Scientist: The target is a secondary thiamine-phosphate synthase enzyme from Bacillales: MASAYTDIQHGLLDITGLVEKDVEQANVNSGIGCVYCPHTTAAITVYSGIDPLGPLDFNDTLKILVPTRADFHHQCDPPSDAAGHIKSSLNGPSMTFIIEDGKLVLGSSQNIYFFEFDGPRDRQFYIQIAGV

The starting binder is a nanobody: QVQLQESGGGLVQAGGSLRLSCAASGITFSDYSVAWYRQTPGKQRERIAIIYDGGTIRYVDSVKGRFTISRDDAKNTMYLQMNSLIPEDTAVYYCNLHPLTTSGYENFWGRGTQVTVSS

A model of the two together, with the target as the first chain:
């Protein structure tokens, strides 16, 4: 289990280095793994990191696609929580990855992100690895 | 004001070596992942090496075993040691500080340094 403090209301945290470190420490030559976010107002996603500004486009676009509204059916929490639920479900709670030759398999442009929709918060996420 | 400056580029014969340096001012290096990119005319800019904020290192396959990225946070400098150079390594090389979050985000690039490998 890993922890992150998201110091932002809505944004991406690059967790690629944390996943790489866990894969390195696992000493698994060949296998699979999962990064899992157990929160309904955050998600795990893979996005291009080649242009460091590229994740801002995703962040900005998602705010437009799922705006915070007062008329959500979910009324027991603030509207930003309801918007966060939708964004979390659209992105998904997890990603799977492959381990080959003791290393995380990533394409040259891929980075792994923790996507916060309703911060700032202390967040937990899981990195679980299984050898084959 | 943040500035990155590459140095150490130039003309070298195939099989030779070069060491690129990138010095930063106006920023604390230790808070960032550091990366080297290269670009040839008519092609997209390629990230060839990165040191993530946790210290793990990734290279693209075309340079693995020949190039070594390193950082010296006390000097706010990153390096790229390039060995066994081939003509295909000819490119403009850029250093970059990779932001960790979109909240404090600024895109910090150097101006680039030319590396030319003659056969």
């Amino acid at each position: 289990m890993a922890s992150a403090y998201t110091d932002i209301q809505h944004g991406l945290l690059d967790i690629t280095g944390l996943v790489e470190k866990d894969v390195e420490q696992a000493n698994v030559n060949s296998g699979i793994g999962c990064v899992y976010c157990p929160h309904t107002t955050a998600a795990i996603t893979v996005y291009s990191g080649i242009d460091p500004l590229g994740p801002l486009d995703f962040n900005d676009t998602l705010k437009i696609l799922v705006p915070t509204r007062a008329d959500f059916h979910h009324q027991c929490d603030p509207p930003s929580d309801a918007a966060g639920h939708i964004k979390s479900s659209l992105n998904g709670p997890s990603m799977t990855f492959i381990i080959e030759d003791g290393k995380l398999v990533l394409g040259s442009s891929q980075n792994i992100y923790f996507f916060e929709f309703d911060g700032p918060r202390d967040r937990q996420f899981y990195i679980q690895i299984a050898g084959v | 004001q943040v500035q990155l400056q590459e140095s150490g580029g130039g003309l070298v014969q195939a099989g030779g070596s070069l060491r690129l340096s990138c010095a930063a001012s106006g920023i604390t290096f230790s808070d960032y992942s550091v990366a080297w990119y290269r670009q040839t005319p008519g092609k997209q800019r390629e990230r060839i090496a990165i040191i993530y904020d946790g210290g793990t290192i990734r290279y693209v396959d075309s340079v693995k075993g020949r190039f070594t990225i390193s950082r010296d946070d006390a000097k706010n400098t990153m390096y790229l040691q390039m060995n066994s150079l081939i003509p295909e390594d000819t490119a403009v090389y850029y250093c970059n500080l990779h932001p960790l979050t979109t909240s404090g985000y600024e895109n910090f690039w150097g101006r680039g340094t030319q590396v030319t490998v003659s056969s």

Where do they meet?

Colleague: The nanobody's CDR2 loop lies against the target helix carrying G17, E20 and K21. CDR3 pairs with the target strand at L12 and D14 and covers a nonpolar patch of P52, L53, P55 and L56. Framework residues reach target G49 and I50. Numbering is sequential along each chain, with no antibody scheme. All structures and outcomes here are computed rather than measured.

Scientist: The first step makes two CDR3 swaps, N96D and Y105F. N96 only grazes target P52, while Y105 hydrogen-bonds to the backbone of target P52 and L53 and rests against both, plus L56. What happens?

Colleague: The pair is predicted to be very damaging, and no reliable binding pose emerges. Removing the tyrosine hydroxyl and putting a charge near a nonpolar patch could both contribute.

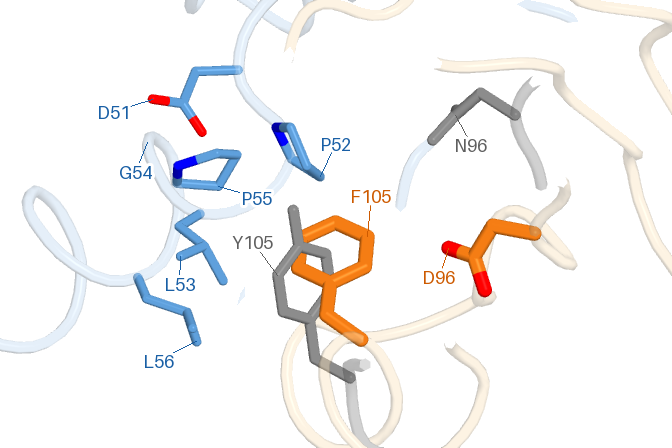
Y105F and N96D near target P52, L53 and L56, with old side chains gray, new ones orange and target residues blue. Each close-up shows one of several predicted models, with close polar atoms joined by dashes; only those that persist from model to model count as bonds in the text.

Scientist: Back on the starting design, what about Y52D and G54A in CDR2 with P99D and L100I in CDR3? Y52 covers target T16, G17 and E20, G54 brushes target K21, P99 meets target P52, and L100 pairs backbones with target D14.

Colleague: That is a far poorer predicted binder, with no dependable placement. Trading an aromatic ring for an acid beside target E20 may be costly, but the four effects cannot be separated.

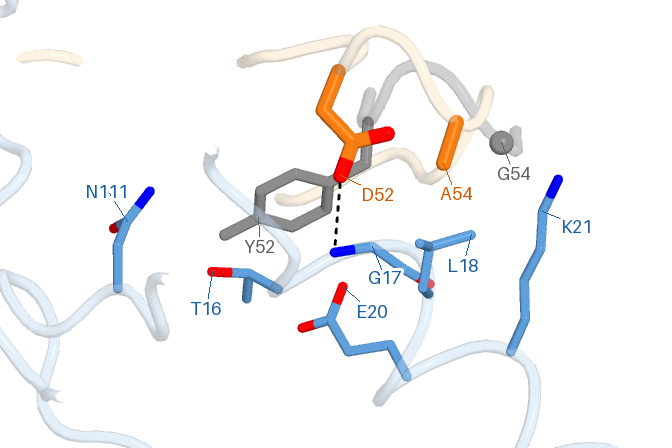
Y52D and G54A beside target T16, G17, E20 and K21.

Scientist: And Y52W alone, replacing that same tyrosine on the helix?

Colleague: It is predicted to be advantageous and becomes the baseline for further swaps. W52 keeps the tyrosine's contacts, reaches target N111 and hydrogen-bonds to target E20. The larger ring probably covers the surface better while offering its NH to the acid.

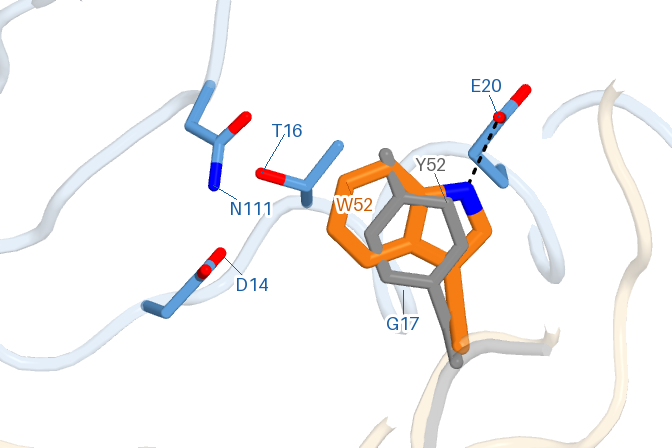
Y52W with target T16, G17, E20 and N111.

Scientist: How does N96D do by itself, where the asparagine hardly reaches target P52?

Colleague: It gives a poorer predicted binder and is dropped. The aspartate makes equally little contact, and binder T102 loses its packing against target P55. A negative charge may be unwelcome here, though the direct contacts explain little.

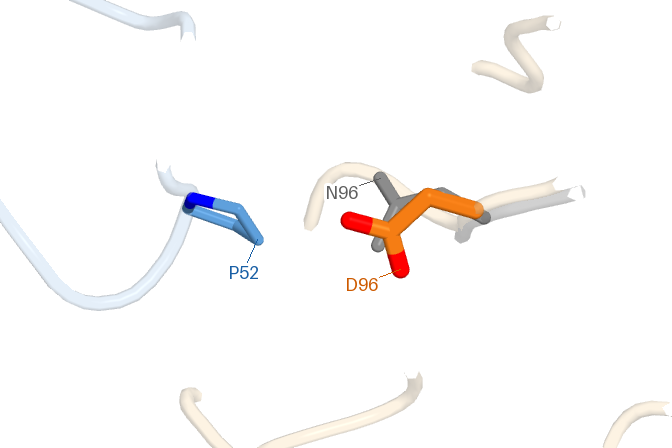
N96D next to target P52.

Scientist: In CDR2, R58 forms a salt bridge with target E20, hydrogen-bonds to the backbone of target L104 and leans on target L106. What does R58L do?

Colleague: The swap is predicted to be severely damaging, leaving no trustworthy pose. Leucine could suit the nonpolar neighbour, but it can make neither polar interaction, which is the likely problem.

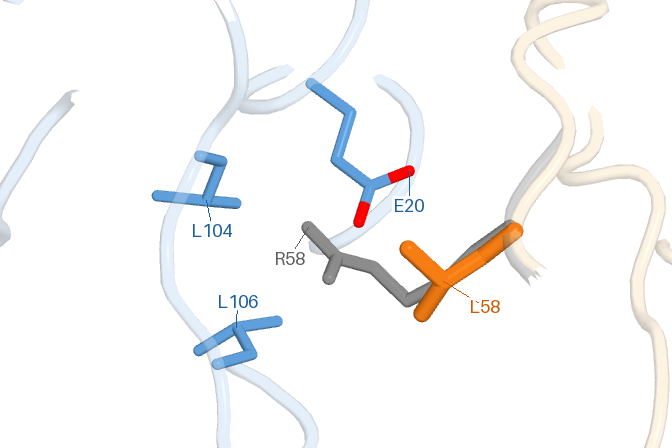
R58L among target E20, L104 and L106.

Scientist: What if R58E replaces that arginine instead?

Colleague: This too is a much poorer predicted binder that cannot be placed reliably. Glutamate cannot donate the backbone hydrogen bond and would probably repel target E20. The baseline keeps R58.

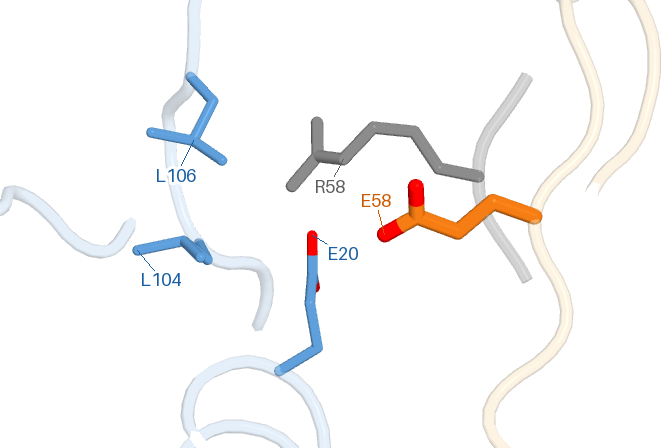
R58E among target E20, L104 and L106.

Scientist: The next step combines G54T in CDR2 with H98Y, L100I and E106L in CDR3. G54 and E106 only skim target K21 and L53, respectively. H98 rests on target P52, and L100 has its backbone bond to target D14. How does it fare?

Colleague: It is predicted to be highly advantageous, and all four swaps enter the baseline. T54 hydrogen-bonds to the backbone of target G17 and fits against G17, L18 and K21. Y98 bonds to the backbone of target G49 and covers G49 and P52. Binder I100 and L106 make little contact, and the bond to target D14 is absent in this model. That suggests T54 and Y98 supply the gain, but neither is isolated.

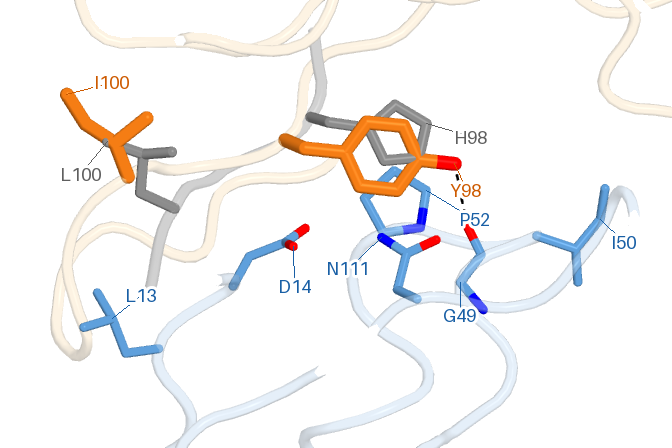
H98Y and L100I with target L13, D14, G49 and P52.

Scientist: Now take T54G, T56L, Y98N and T101S. T54 and Y98 have the contacts you just described, T56 in CDR2 lies against target E20 and E24, and T101 in CDR3 lightly touches target D7, L12 and L13.

Colleague: The result is a far poorer predicted binder without a convincing pose, so the baseline stands. Shrinking binder positions 54 and 98 plausibly removes packing in both loops, though the other swaps may also matter.

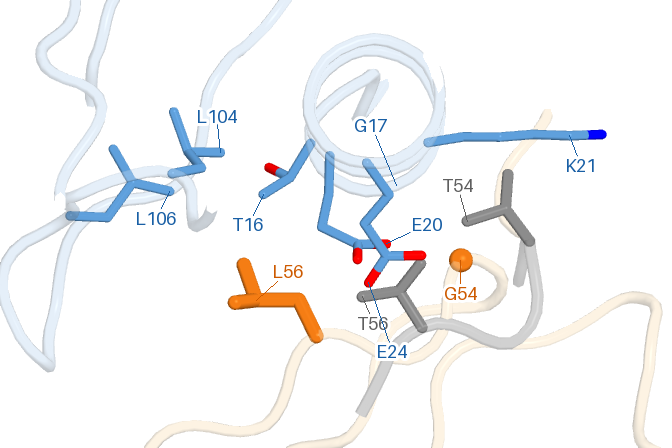
T56L and T54G near target G17, E20, K21 and E24.

Scientist: What about S103W and N107V in CDR3? In the baseline, S103 hydrogen-bonds to target D7, while N107 bonds to target D51 and touches target L53.

Colleague: Together they make a better predicted binder, and both are carried forward. W103 spreads over target T6, D7, I8, G11 and L12, and V107 sits against target P52 and L53. Binder Y98 also gains a hydrogen bond to target N111, while framework R47 loses its bonds to the backbone of target S108 and Q110. Broader nonpolar packing seems to outweigh the lost hydrogen bonds, although each swap's share is unknown.

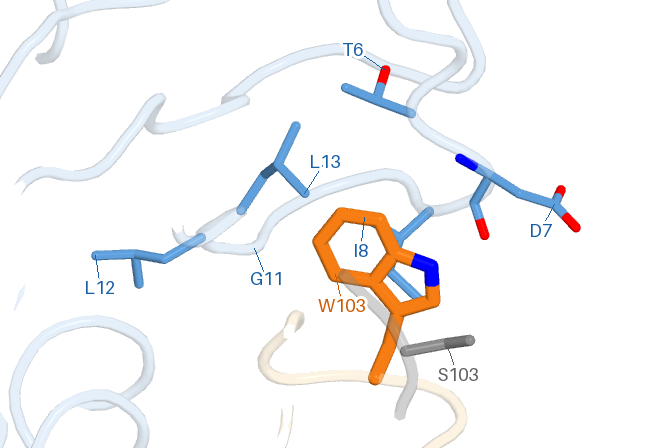
S103W with target T6, D7, I8, G11 and L12.

Scientist: T102 in CDR3 bonds to the backbone of target L12 through both its own backbone and its side chain, and nestles among target L12, P55 and L56. What comes of T102I?

Colleague: It is predicted to be strongly damaging and is not kept. Isoleucine retains the backbone pairing and the packing, and even reaches target Y113, but the side-chain hydrogen bond disappears. Binder R58 and T101 also lose some packing. The hydroxyl apparently matters more than extra nonpolar bulk, perhaps because it satisfies a backbone group shielded from water.

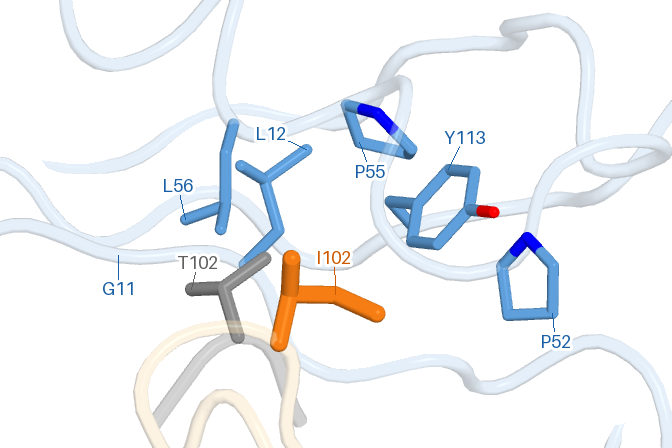
T102I among target L12, P55, L56 and Y113.

Scientist: And N96F with Y98V? N96 is scarcely in contact with target P52, whereas Y98 covers target G49 and P52 and hydrogen-bonds to G49 and N111.

Colleague: That makes a much poorer predicted binder, so neither stays. F96 gains packing on target P52 and L53, but V98 hardly reaches the target. Framework Y37 and R47 also lose their bonds to the backbone of target I50 and G49. The pair seems to loosen the hold on that loop, through the missing tyrosine, the added bulk or both.

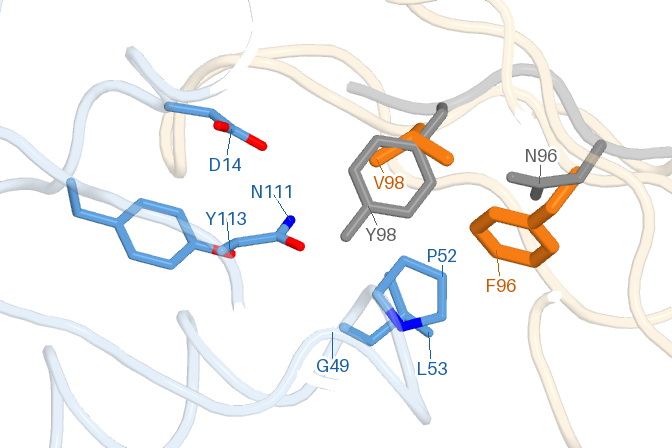
Y98V and N96F near target G49, P52, L53 and N111.

Scientist: Another step brings W52K, R58H, P99N and I100L. W52 and R58 both bond to target E20, P99 lies on target P52, and I100 shows the backbone bond to target D14 in the current baseline. What is the prediction?

Colleague: The set is predicted to be very damaging, with no credible pose, and is discarded. Losing R58 fits the earlier results at that position, and losing the tryptophan ring may add to the cost, but no single swap can be blamed.

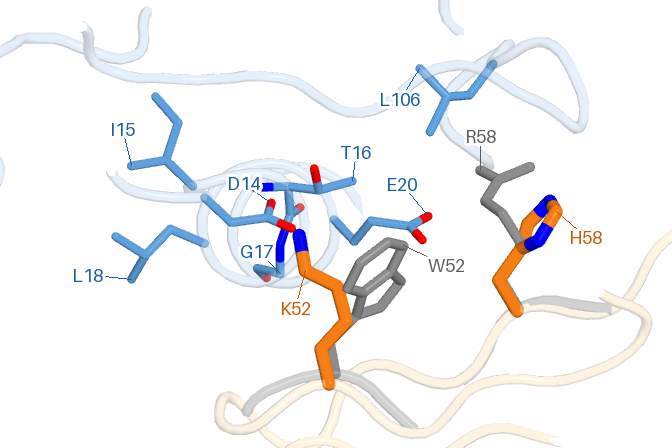
W52K and R58H, laid onto the earlier design's pose, near target T16, G17, E20 and L106.

Scientist: Consider T54L, T56V, T102V and W103F. T54 and T102 bond to the backbone of target G17 and L12, T56 touches target E20 and K21, and W103 covers the area around target I8.

Colleague: This is a far poorer predicted binder, and the baseline holds. L54 loses target G17, V56 keeps the threonine's contacts, V102 lacks the side-chain bond to target L12, and F103 retains only target I8. The missing hydroxyl at 102 echoes T102I, though the reduced packing could matter too.

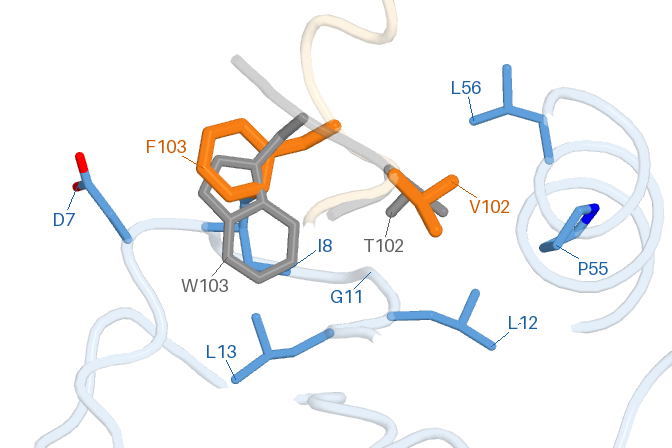
W103F and T102V with target I8, L12, P55 and L56.

Scientist: What does T56K do alone, given the threonine's place against target E20 and K21?

Colleague: It is predicted to be damaging, so T56 stays. Lysine keeps those contacts and adds a salt bridge to target E24, while binder R58 loses its packing against target E20. The new bridge may not repay the cost of restraining a long side chain and disturbing the arginine.

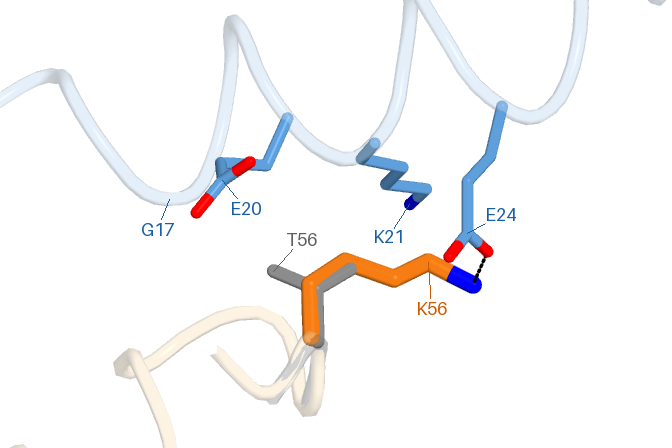
T56K beside target E20, K21 and E24.

Scientist: How about T54V with V107T? T54 bonds to target G17 and packs along the helix, and V107 rests on target P52 and L53.

Colleague: The pair is predicted to be tolerated, about level with the baseline, which remains unchanged. Both new residues keep the old packing. V54 loses the bond to target G17, but binder T56 picks one up there, and binder W52 loses packing on target E20. Shape may matter more than the hydroxyl at 54, or its neighbour may compensate.

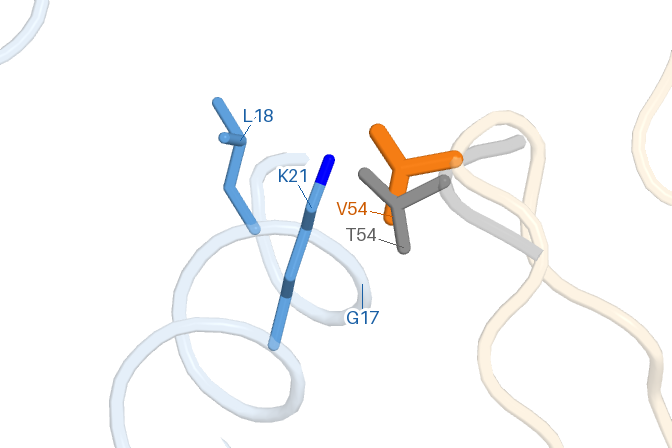
T54V against target G17, L18 and K21.

Scientist: Which design comes out best overall?

Colleague: The one carrying Y52W, G54T, H98Y, L100I, S103W, E106L and N107V. It is a far better predicted binder than the start, with a confidently modelled interface: QVQLQESGGGLVQAGGSLRLSCAASGITFSDYSVAWYRQTPGKQRERIAIIWDTGTIRYVDSVKGRFTISRDDAKNTMYLQMNSLIPEDTAVYYCNLYPITTWGYLVFWGRGTQVTVSS

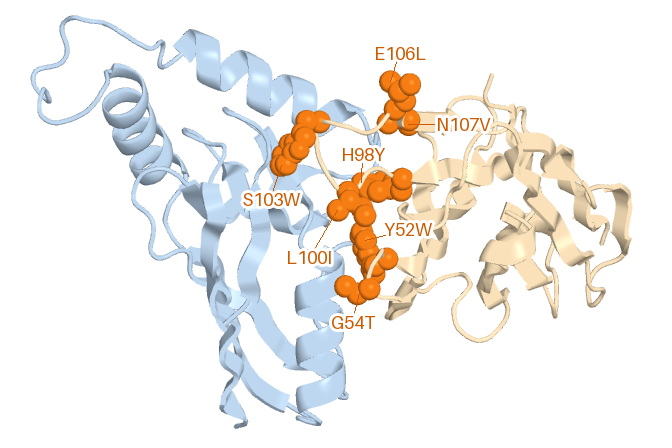
The whole final complex, with the target pale blue, the binder pale orange and side chains that differ from the start as orange spheres.

Scientist: So what does this target want from a binder?

Colleague: In CDR2, the predictions favor tryptophan at 52 and arginine at 58, both engaging target E20, with a small branched residue at 54 and threonine at 56. In CDR3, they favor threonine at 102, whose hydroxyl bonds to the target strand. They also support tyrosine at 98, tryptophan at 103 and valine or threonine at 107, though that evidence comes from combined swaps. Framework Y37 and R47 hold the target loop at G49 and I50 in the model.

They argue against replacing R58, removing the hydroxyl at 102, or placing aspartate at 96 or lysine at 56. An added contact is not expected to help if it costs one of the anchoring interactions.